# Ranking nanobody variants against a DC-UbP/UBTD2 domain protein

The target is a DC-UbP/UBTD2 N-terminal domain-containing protein from Mesangiospermae.

Target sequence: MGCIGSSQARNEGGAKRKKIMKPKPWAHTEPITRAQLTNMREEFWDTSPHYGGQREIWEALRAAAEADLKLAQTIVDSAGVIVQNRDLTLCWDERGARYELPRYVLSEPTNLIREEGQ

Starting nanobody, numbered sequentially along the chain: QVQLVETGGGLVQPGGSLRLSCTASGYTSNVLMMNWVRQAPGKGLEWLSGILIRVGTAFYVDSVKGRFTISRDNAKNTLYLQMNSLQPDDTAVYFCARADRTGGYLSGFSYWGQGTQVTVSS

The predicted pose of the binder on its target:
Amino acid sequence: MGCIGSSQARNEGGAKRKKIMKPKPWAHTEPITRAQLTNMREEFWDTSPHYGGQREIWEALRAAAEADLKLAQTIVDSAGVIVQNRDLTLCWDERGARYELPRYVLSEPTNLIREEGQ
Amino acid sequence: QVQLVETGGGLVQPGGSLRLSCTASGYTSNVLMMNWVRQAPGKGLEWLSGILIRVGTAFYVDSVKGRFTISRDNAKNTLYLQMNSLQPDDTAVYFCARADRTGGYLSGFSYWGQGTQVTVSS
């Protein structure tokens, strides 16, 4: 037991880092195209930092949402993001600011309209 | 085709410094993050640092914070890793690795360099 986290207990309650998981499959209220999804994502990332939080944390969360799970885990850990929901839908920073991510920035809906192939 | 070429490795004494470079060719605007990863003898890959290309924000693993600095020269398409206060356990092959923006469902690093050897020994 080397370090007694209890000597620093108020900073370490629930301090185990949560392993990030893929979001559960979900359906959008209406089928949407990839172009619509992209526009929704750009709008979210452009507007959410105006409502609070730290710019560096928002940049880390956007990068994590665009990376695979292993890299996403590395990013949130290195940035000091406190993960509440393992699918990244609810996170905090060390100052207590709250970061809510909608599922559509984290994964595609099951009812995405497929555009013509390549 | 994207190619990444690392240079700047070598032999250095404990406490010394080295600056690694990674020159990219075939660069695209879809790059999310450029990274440094190392592999010590007999060990797995260890991510060290990455820099977000769009905004320049850098991240580090705790063990190298304060000793290593990642940076980028956009004009030269070159990524750097300044390594200070090197110790024998920093001995490893150091790789430059690129992650492209994919919306969160593609794996890992899309492109890797060949690696450059760093040896810290007296």
């Amino acid at each position: 037991m080397g370090c007694i986290g209890s000597s620093q207990a108020r900073n370490e309650g629930g301090a185990k880092r949560k392993k990030i998981m893929k979001p559960k499959p979900w359906a959008h209220t209406e089928p949407i195209t990839r172009a619509q999804l992209t526009n929704m994502r750009e709008e979210f990332w452009d507007t959410s930092p105006h409502y609070g939080g730290q710019r560096e944390i928002w940049e880390a969360l956007r990068a994590a949402a665009e990376a695979d799970l292993k890299l996403a885990q590395t990013i949130v850990d290195s940035a000091g993001v406190i993960v509440q929901n393992r699918d990244l839908t609810l996170c905090w920073d060390e100052r207590g600011a709250r970061y809510e991510l909608p599922r559509y920035v984290l994964s595609e809906p099951t009812n995405l309209i497929r555009e013509e192939g390549q | 085709q994207v190619q990444l070429v690392e240079t700047g490795g070598g032999l250095v004494q404990p406490g010394g410094s080295l600056r690694l470079s990674c020159t990219a060719s075939g660069y695209t605007s879809n790059v999310l993050m450029m990274n440094w990863v190392r592999q010590a003898p007999g060990k797995g890959l260890e991510w060290l640092s990455g820099i977000l290309i769009r905004v320049g924000t850098a991240f580090y693993v705790d063990s190298v914070k304060g000793r290593f600095t990642i940076s980028r020269d956009n004009a030269k398409n070159t990524l750097y890793l300044q390594m200070n206060s090197l110790q024998p356990d920093d001995t490893a092959v150091y790789f430059c690795a690129r992650a492209d923006r994919t919306g969160g469902y593609l794996s890992g690093f899309s492109y890797w360099g060949q690696g450059t050897q760093v040896t810290v020994s007296s």

All structures here, and all judgments of whether a change strengthens, weakens or preserves binding, are computed rather than measured.

1. The first round changes binder arginine 54 to glutamine in CDR2. So, the variant versus the starting design, our first reference: they are predicted to bind about the same. Arg54 sits near the target's Arg62, another positive charge, while Gln54 makes no stable contact. Removing that possible repulsion apparently gains little, and Arg54 stays.

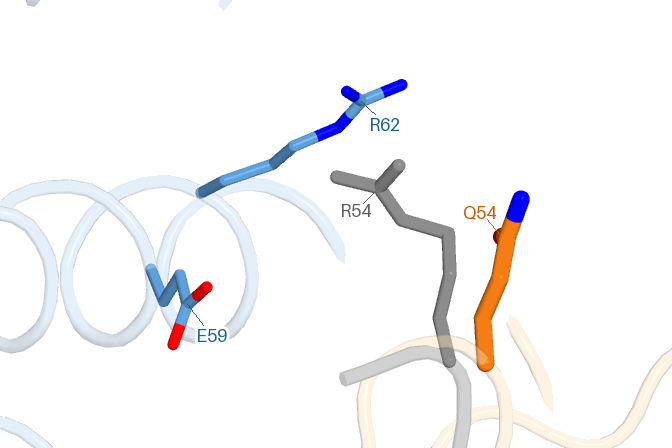
Arginine 54 to glutamine near target Glu59 and Arg62, with the old side chain gray, the new one orange and target residues blue. These views use one predicted model apiece and draw its polar contacts as dashes; the text counts only contacts that most of the models share.

2. Changing leucine 52 to glycine in CDR2 should make binding far weaker. Leu52 rests against target Glu59 and Ala63, and without it the binder cannot be placed reliably. Glycine probably leaves a gap against the helix and may also loosen the loop.

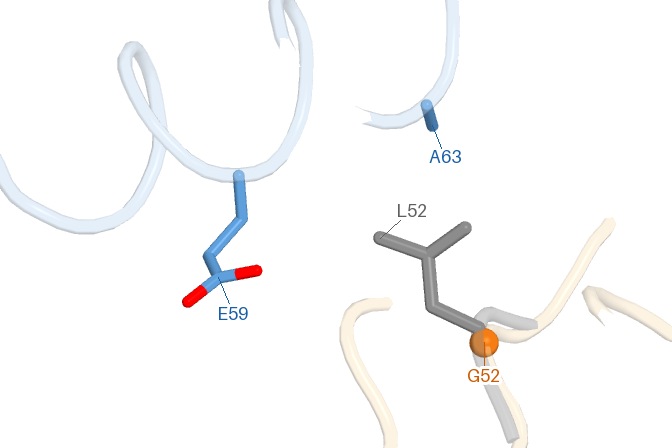
Leucine 52 to glycine, with target Glu59 and Ala63.

3. The leucine 106 to tyrosine variant, in CDR3, is set against the reference, and its predicted binding is indistinguishable. Either residue only grazes target Asp68. Binder Lys65 gains a hydrogen bond to the backbone of target Ser78, with no evident benefit, so Leu106 stays.

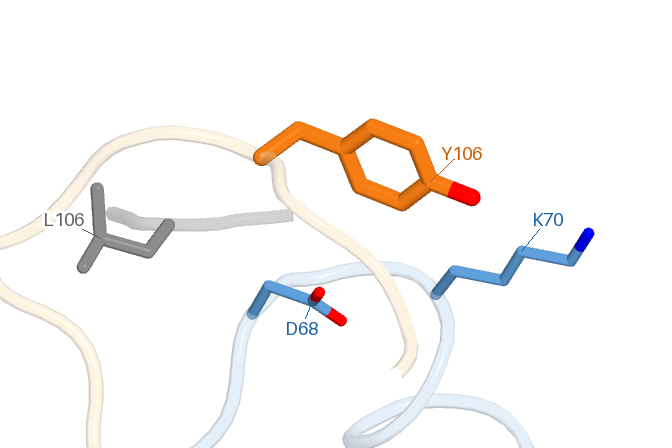
Leucine 106 to tyrosine, with target Asp68 and Lys70.

4. Next, leucine 52 to isoleucine in CDR2 plus arginine 101 to serine in CDR3, versus the reference: predicted binding is about the same. Ile52 keeps the contacts with target Glu59 and Ala63 and adds Ala60, which binder Phe59 gives up. Ser101 hydrogen-bonds to target Arg62, replacing a pairing of like charges. The chemistry looks reasonable, but neither change is carried forward.

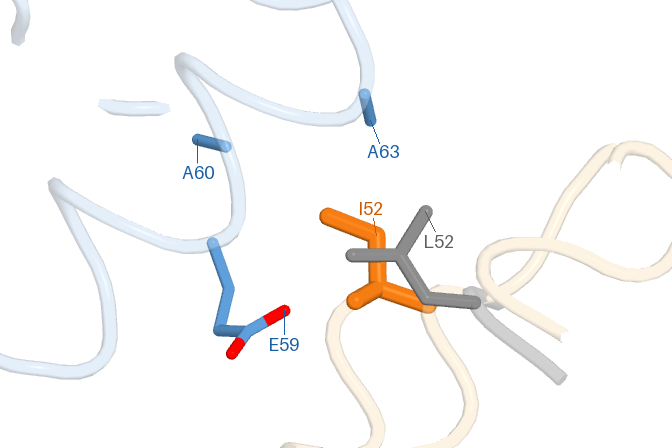
Leucine 52 to isoleucine, with target Glu59, Ala60 and Ala63.

5. Changing serine 107 to glycine in CDR3 should make binding tighter. Both residues merely brush target Asp68, so the contacts don't explain the gain. Glycine may let the loop adopt a more comfortable backbone shape. This variant becomes the reference.

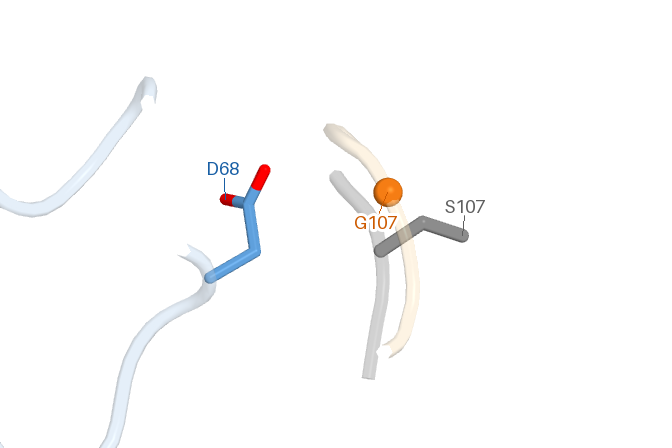
Serine 107 to glycine, with target Asp68.

6. A variant with threonine 57 to glycine in CDR2 and glycine 107 to lysine in CDR3 is set against the new reference, and its predicted binding is comparable. The binder docks differently. Gly57 loses most of threonine's contact with target Glu56, and position 107 now skims target Glu66 instead of Asp68. The effects can't be separated, and neither change is kept.

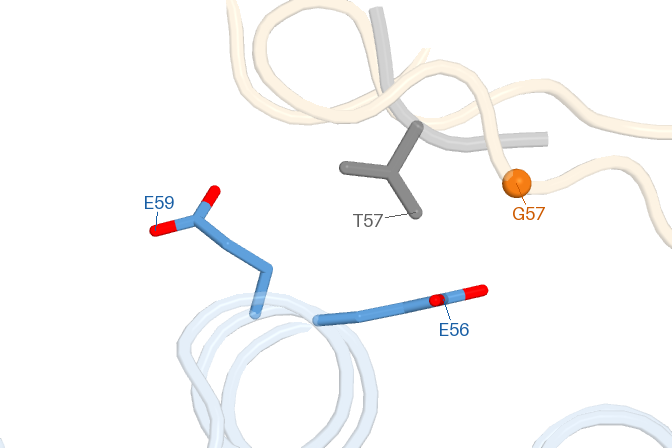
Threonine 57 to glycine, with target Glu56 and Glu59.

7. Valine 55 to isoleucine in CDR2, versus the reference: the variant is predicted to bind far more weakly. Val55 lies against target Glu59, whereas the variant has no dependable docked arrangement. Isoleucine is just one carbon larger, which suggests little spare room here.

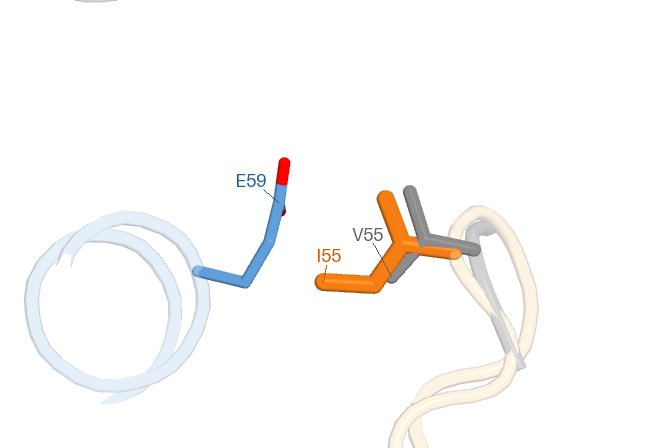
Valine 55 to isoleucine, with target Glu59.

8. Changing glycine 103 to glutamate in CDR3 should make binding much tighter. Gly103 hardly reaches target Glu108. Glu103 forms a salt bridge with target Arg41 and, despite the shared negative charge, lies against Glu108 and hydrogen-bonds to its backbone. Binder Thr102 and Tyr105 gain contacts with target Ala67 and Ala72, respectively, while binder Thr57 leaves target Glu56. The new charge pair plausibly anchors the loop, and this becomes the reference.

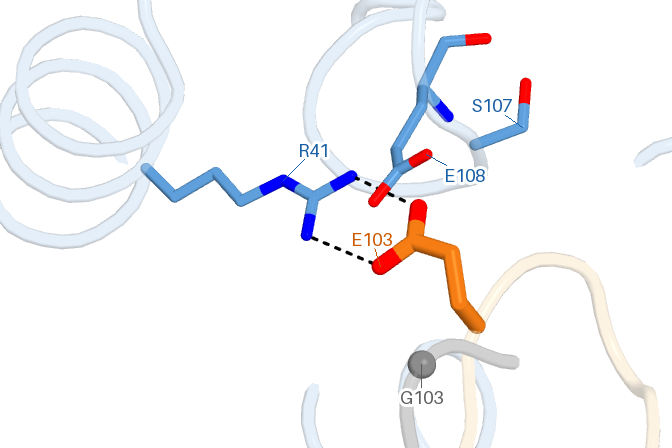
Glycine 103 to glutamate, with target Arg41, Ser107 and Glu108.

9. The methionine 33 to glutamine variant, in CDR1, is compared with the reference, and its predicted binding is far inferior. Met33 touches target Leu71 and Ile75, but Gln33 keeps only Leu71, and binder Glu103 loses its hydrogen bond to the target backbone. A polar amide is probably a poor cover for this hydrophobic patch.

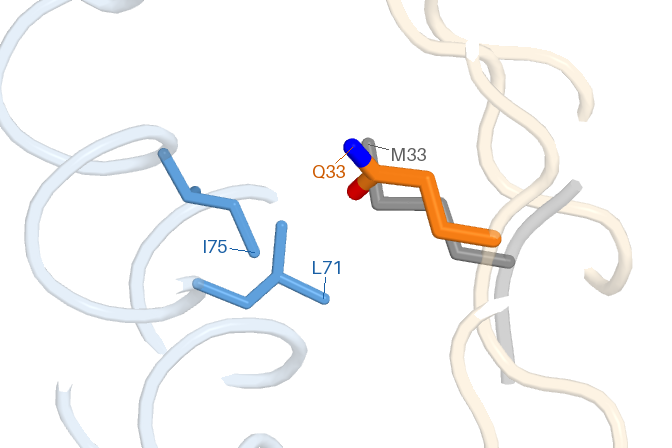
Methionine 33 to glutamine, with target Leu71 and Ile75.

10. Leucine 52 to arginine in CDR2, versus the reference: expect much weaker binding. Leucine's fit against target Glu59 and Ala63 gives way to a complex that cannot be modelled with confidence, even with an acid available to pair with arginine. Taken with glycine and isoleucine, this suggests the site needs a medium-sized hydrophobic side chain.

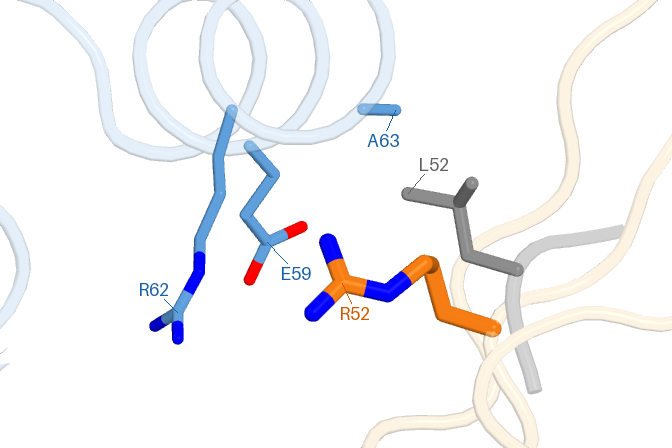
Leucine 52 to arginine, with target Glu59, Arg62 and Ala63.

11. Changing leucine 32 to valine in CDR1 should make binding far weaker. Leu32 spans target Ala63, Glu66 and Ala67. Val32 holds no lasting contact, and the binder sits differently. The shorter, beta-branched side chain may be unable to reach the helix.

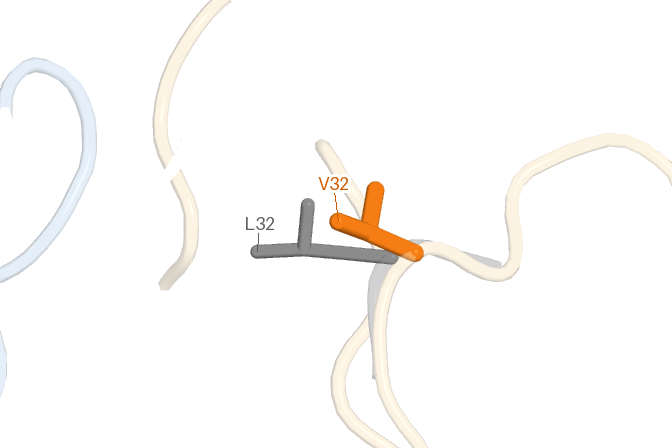
Leucine 32 to valine, with no target residue drawn.

12. Phenylalanine 59 to tyrosine in CDR2 and tyrosine 105 to arginine in CDR3 are set against the reference together, and predicted binding is far inferior. Tyr59 keeps target Ile75 and Ala79 but trades Ala60 for Ser78. Tyr105 lies across target Lys22, Pro23, Asp68, Leu69 and Ala72, with a backbone hydrogen bond to Leu69, whereas Arg105 only grazes Asp68 and Leu69. Binder Trp47 and Glu103 also lose contacts. Either change could be responsible.

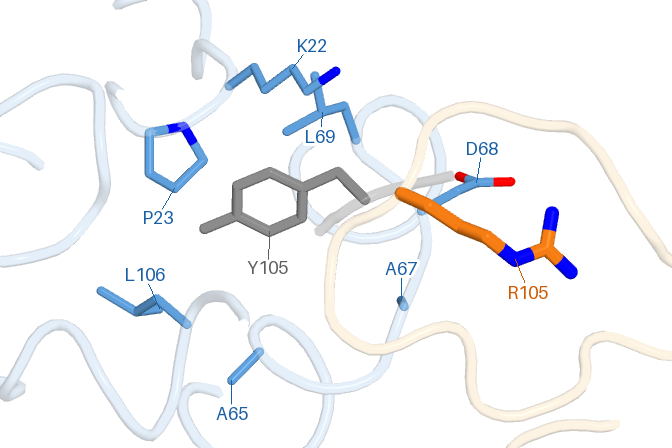
Tyrosine 105 to arginine, with target residues including Lys22, Pro23, Asp68 and Leu69.

13. Arginine 101 to proline plus phenylalanine 109 to tyrosine, both in CDR3, versus the reference: modelled binding is about the same. Arg101's salt bridge to target Glu66 goes, as does Phe109's contact with target Leu71. The binder shifts, bringing its Leu32, Trp47 and Leu52 onto target Arg62, Leu71 and Ala60, respectively, which may compensate. Neither change is kept.

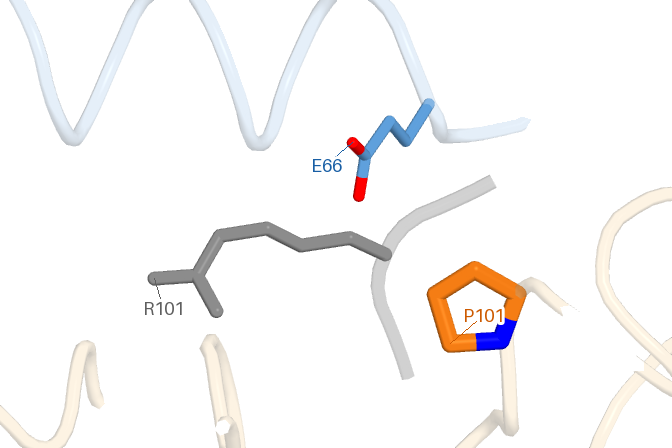
Arginine 101 to proline, with target Glu66.

14. Changing threonine 102 to tryptophan and glycine 107 to histidine in CDR3 should make binding much weaker. Thr102 hydrogen-bonds to the backbone of target Glu66 and Ala67, while neither new residue finds a steady partner. The binder shifts, and its Glu103 loses the salt bridge to target Arg41. Added bulk may unseat the loop, though neither change can be singled out.

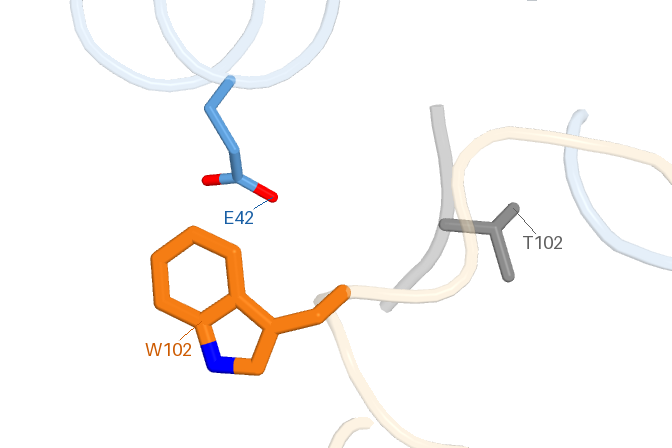
Threonine 102 to tryptophan, with target Glu42.

15. The valine 55 to histidine variant, in CDR2, is set against the reference, and its predicted binding is inferior. His55 still meets target Glu59, but neighboring binder Arg54 comes off target Arg62. Both larger replacements for valine hurt, consistent with a snug site. Isoleucine hurts more, so shape probably matters as well as size.

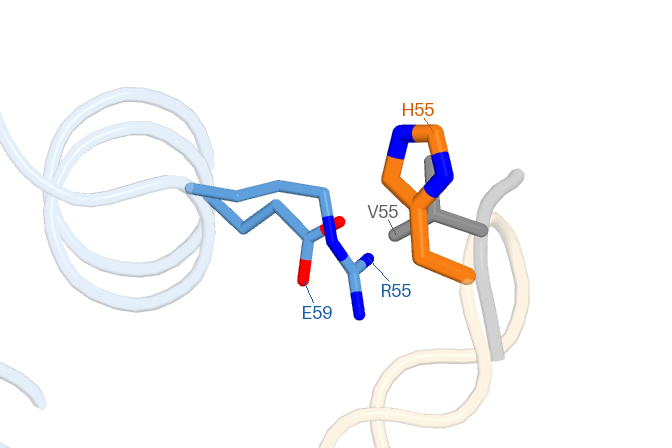
Valine 55 to histidine, with target Arg55 and Glu59.

16. Arginine 101 to histidine in CDR3, versus the reference: the variant is predicted to bind more weakly. His101 swaps the salt bridge with target Glu66 for hydrogen bonds to target Glu42 and Arg62. The binder shifts, and its Thr102 and Glu103 lose hydrogen bonds to the target backbone. Those losses may matter more than the bridge, which the proline variant gives up at no net cost.

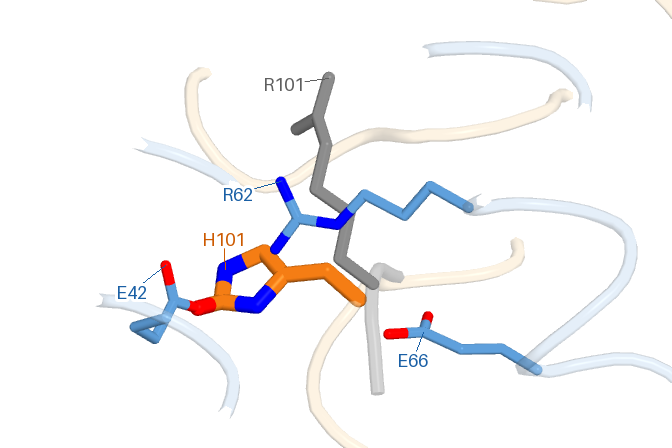
Arginine 101 to histidine, with target Glu42, Arg62 and Glu66.

17. Changing asparagine 35 to arginine in CDR1 and glutamate 103 to lysine in CDR3 should make binding far weaker. Arg35 makes fuller contact with target Leu71, but Lys103 loses the links to target Arg41 and Glu108 and only brushes Glu42. The binder also shifts. Reversing the charge near Arg41 is a plausible cause, though this round doesn't isolate it.

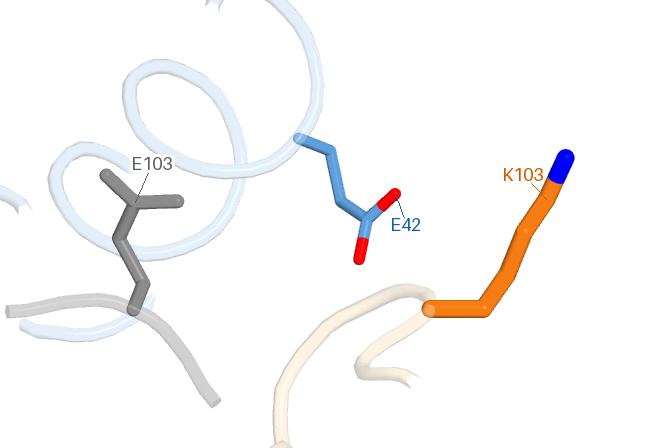
Glutamate 103 to lysine, with target Glu42.

18. A variant with alanine 99 to leucine and tyrosine 105 to arginine, both in CDR3, is set against the reference, and its predicted binding is superior. Ala99 scarcely reaches target Leu71, whereas Leu99 nestles against target Ala63, Glu66 and Ala67. The binder shifts, and its Leu32 leaves those alanines for target Arg62. Arg105 gives up tyrosine's broad contacts and just grazes target Glu66. Leucine's packing may outweigh that loss, but the credit belongs to the pair, which enters the reference.

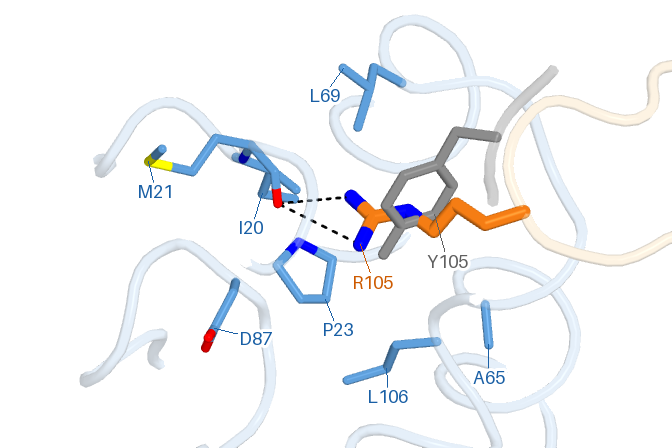
Tyrosine 105 to arginine, with target residues including Ile20, Met21, Pro23 and Leu69.

19. Leucine 32 to aspartate in CDR1, versus the new reference: they are predicted to bind about the same. Asp32 keeps the contacts with target Arg62 and Glu66 and forms a salt bridge with Arg62. It also sits near the target's negative Glu59 and Glu66, and binder Thr102 loses a hydrogen bond to Glu66. Gains and losses seem to cancel, and Leu32 stays.

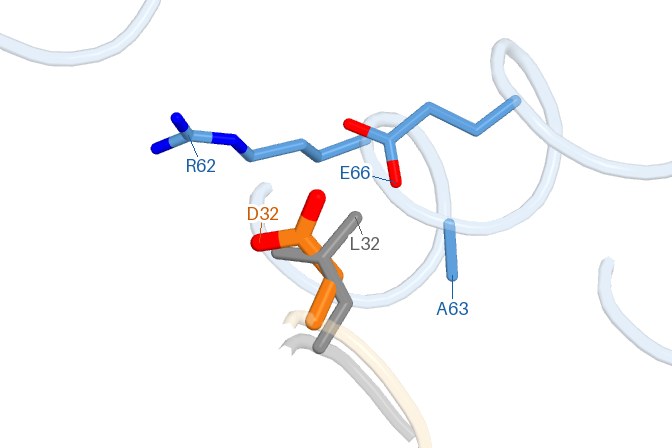
Leucine 32 to aspartate, with target Arg62, Ala63 and Glu66.

The best design overall is the round 18 variant, carrying alanine 99 to leucine, glycine 103 to glutamate, tyrosine 105 to arginine and serine 107 to glycine. It is predicted to bind far better than the start, and its interface is modelled with confidence.

Its sequence: QVQLVETGGGLVQPGGSLRLSCTASGYTSNVLMMNWVRQAPGKGLEWLSGILIRVGTAFYVDSVKGRFTISRDNAKNTLYLQMNSLQPDDTAVYFCARLDRTEGRLGGFSYWGQGTQVTVSS

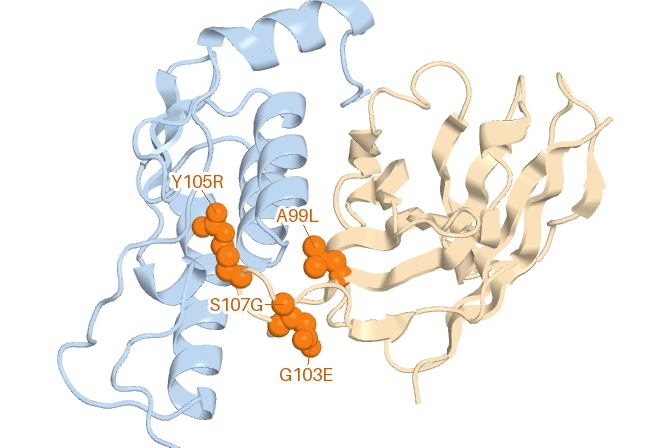
The final complex, with the target pale blue, the binder pale orange and side chains that differ from the start as orange spheres.

So what does this target want? The predictions favor hydrophobic coverage of the largely helical surface from target Arg55 to Ala79. On the binder, that means leucine or perhaps isoleucine at 52, compact valine at 55 and methionine at 33, facing target Ile75. Binder Trp47, Phe59 and Phe109 supply aromatic contacts, though none is tested alone. Leu99, covering target Ala63 and Ala67, is favored together with Arg105, and in that setting position 32 accepts leucine or aspartate.

Elsewhere in CDR3, the predictions favor glycine at 107, glutamate at 103 and keeping Thr102 within hydrogen-bonding reach of target Glu66. Glu103 pairs with target Arg41 when introduced, although that bridge is not among the final design's contacts.

They argue against glycine or arginine at 52, larger residues at 55, glutamine at 33, valine at 32 and histidine at 101. Bulk at 102 and 107 and a positive charge at 103 also look risky, on the weaker evidence of paired changes.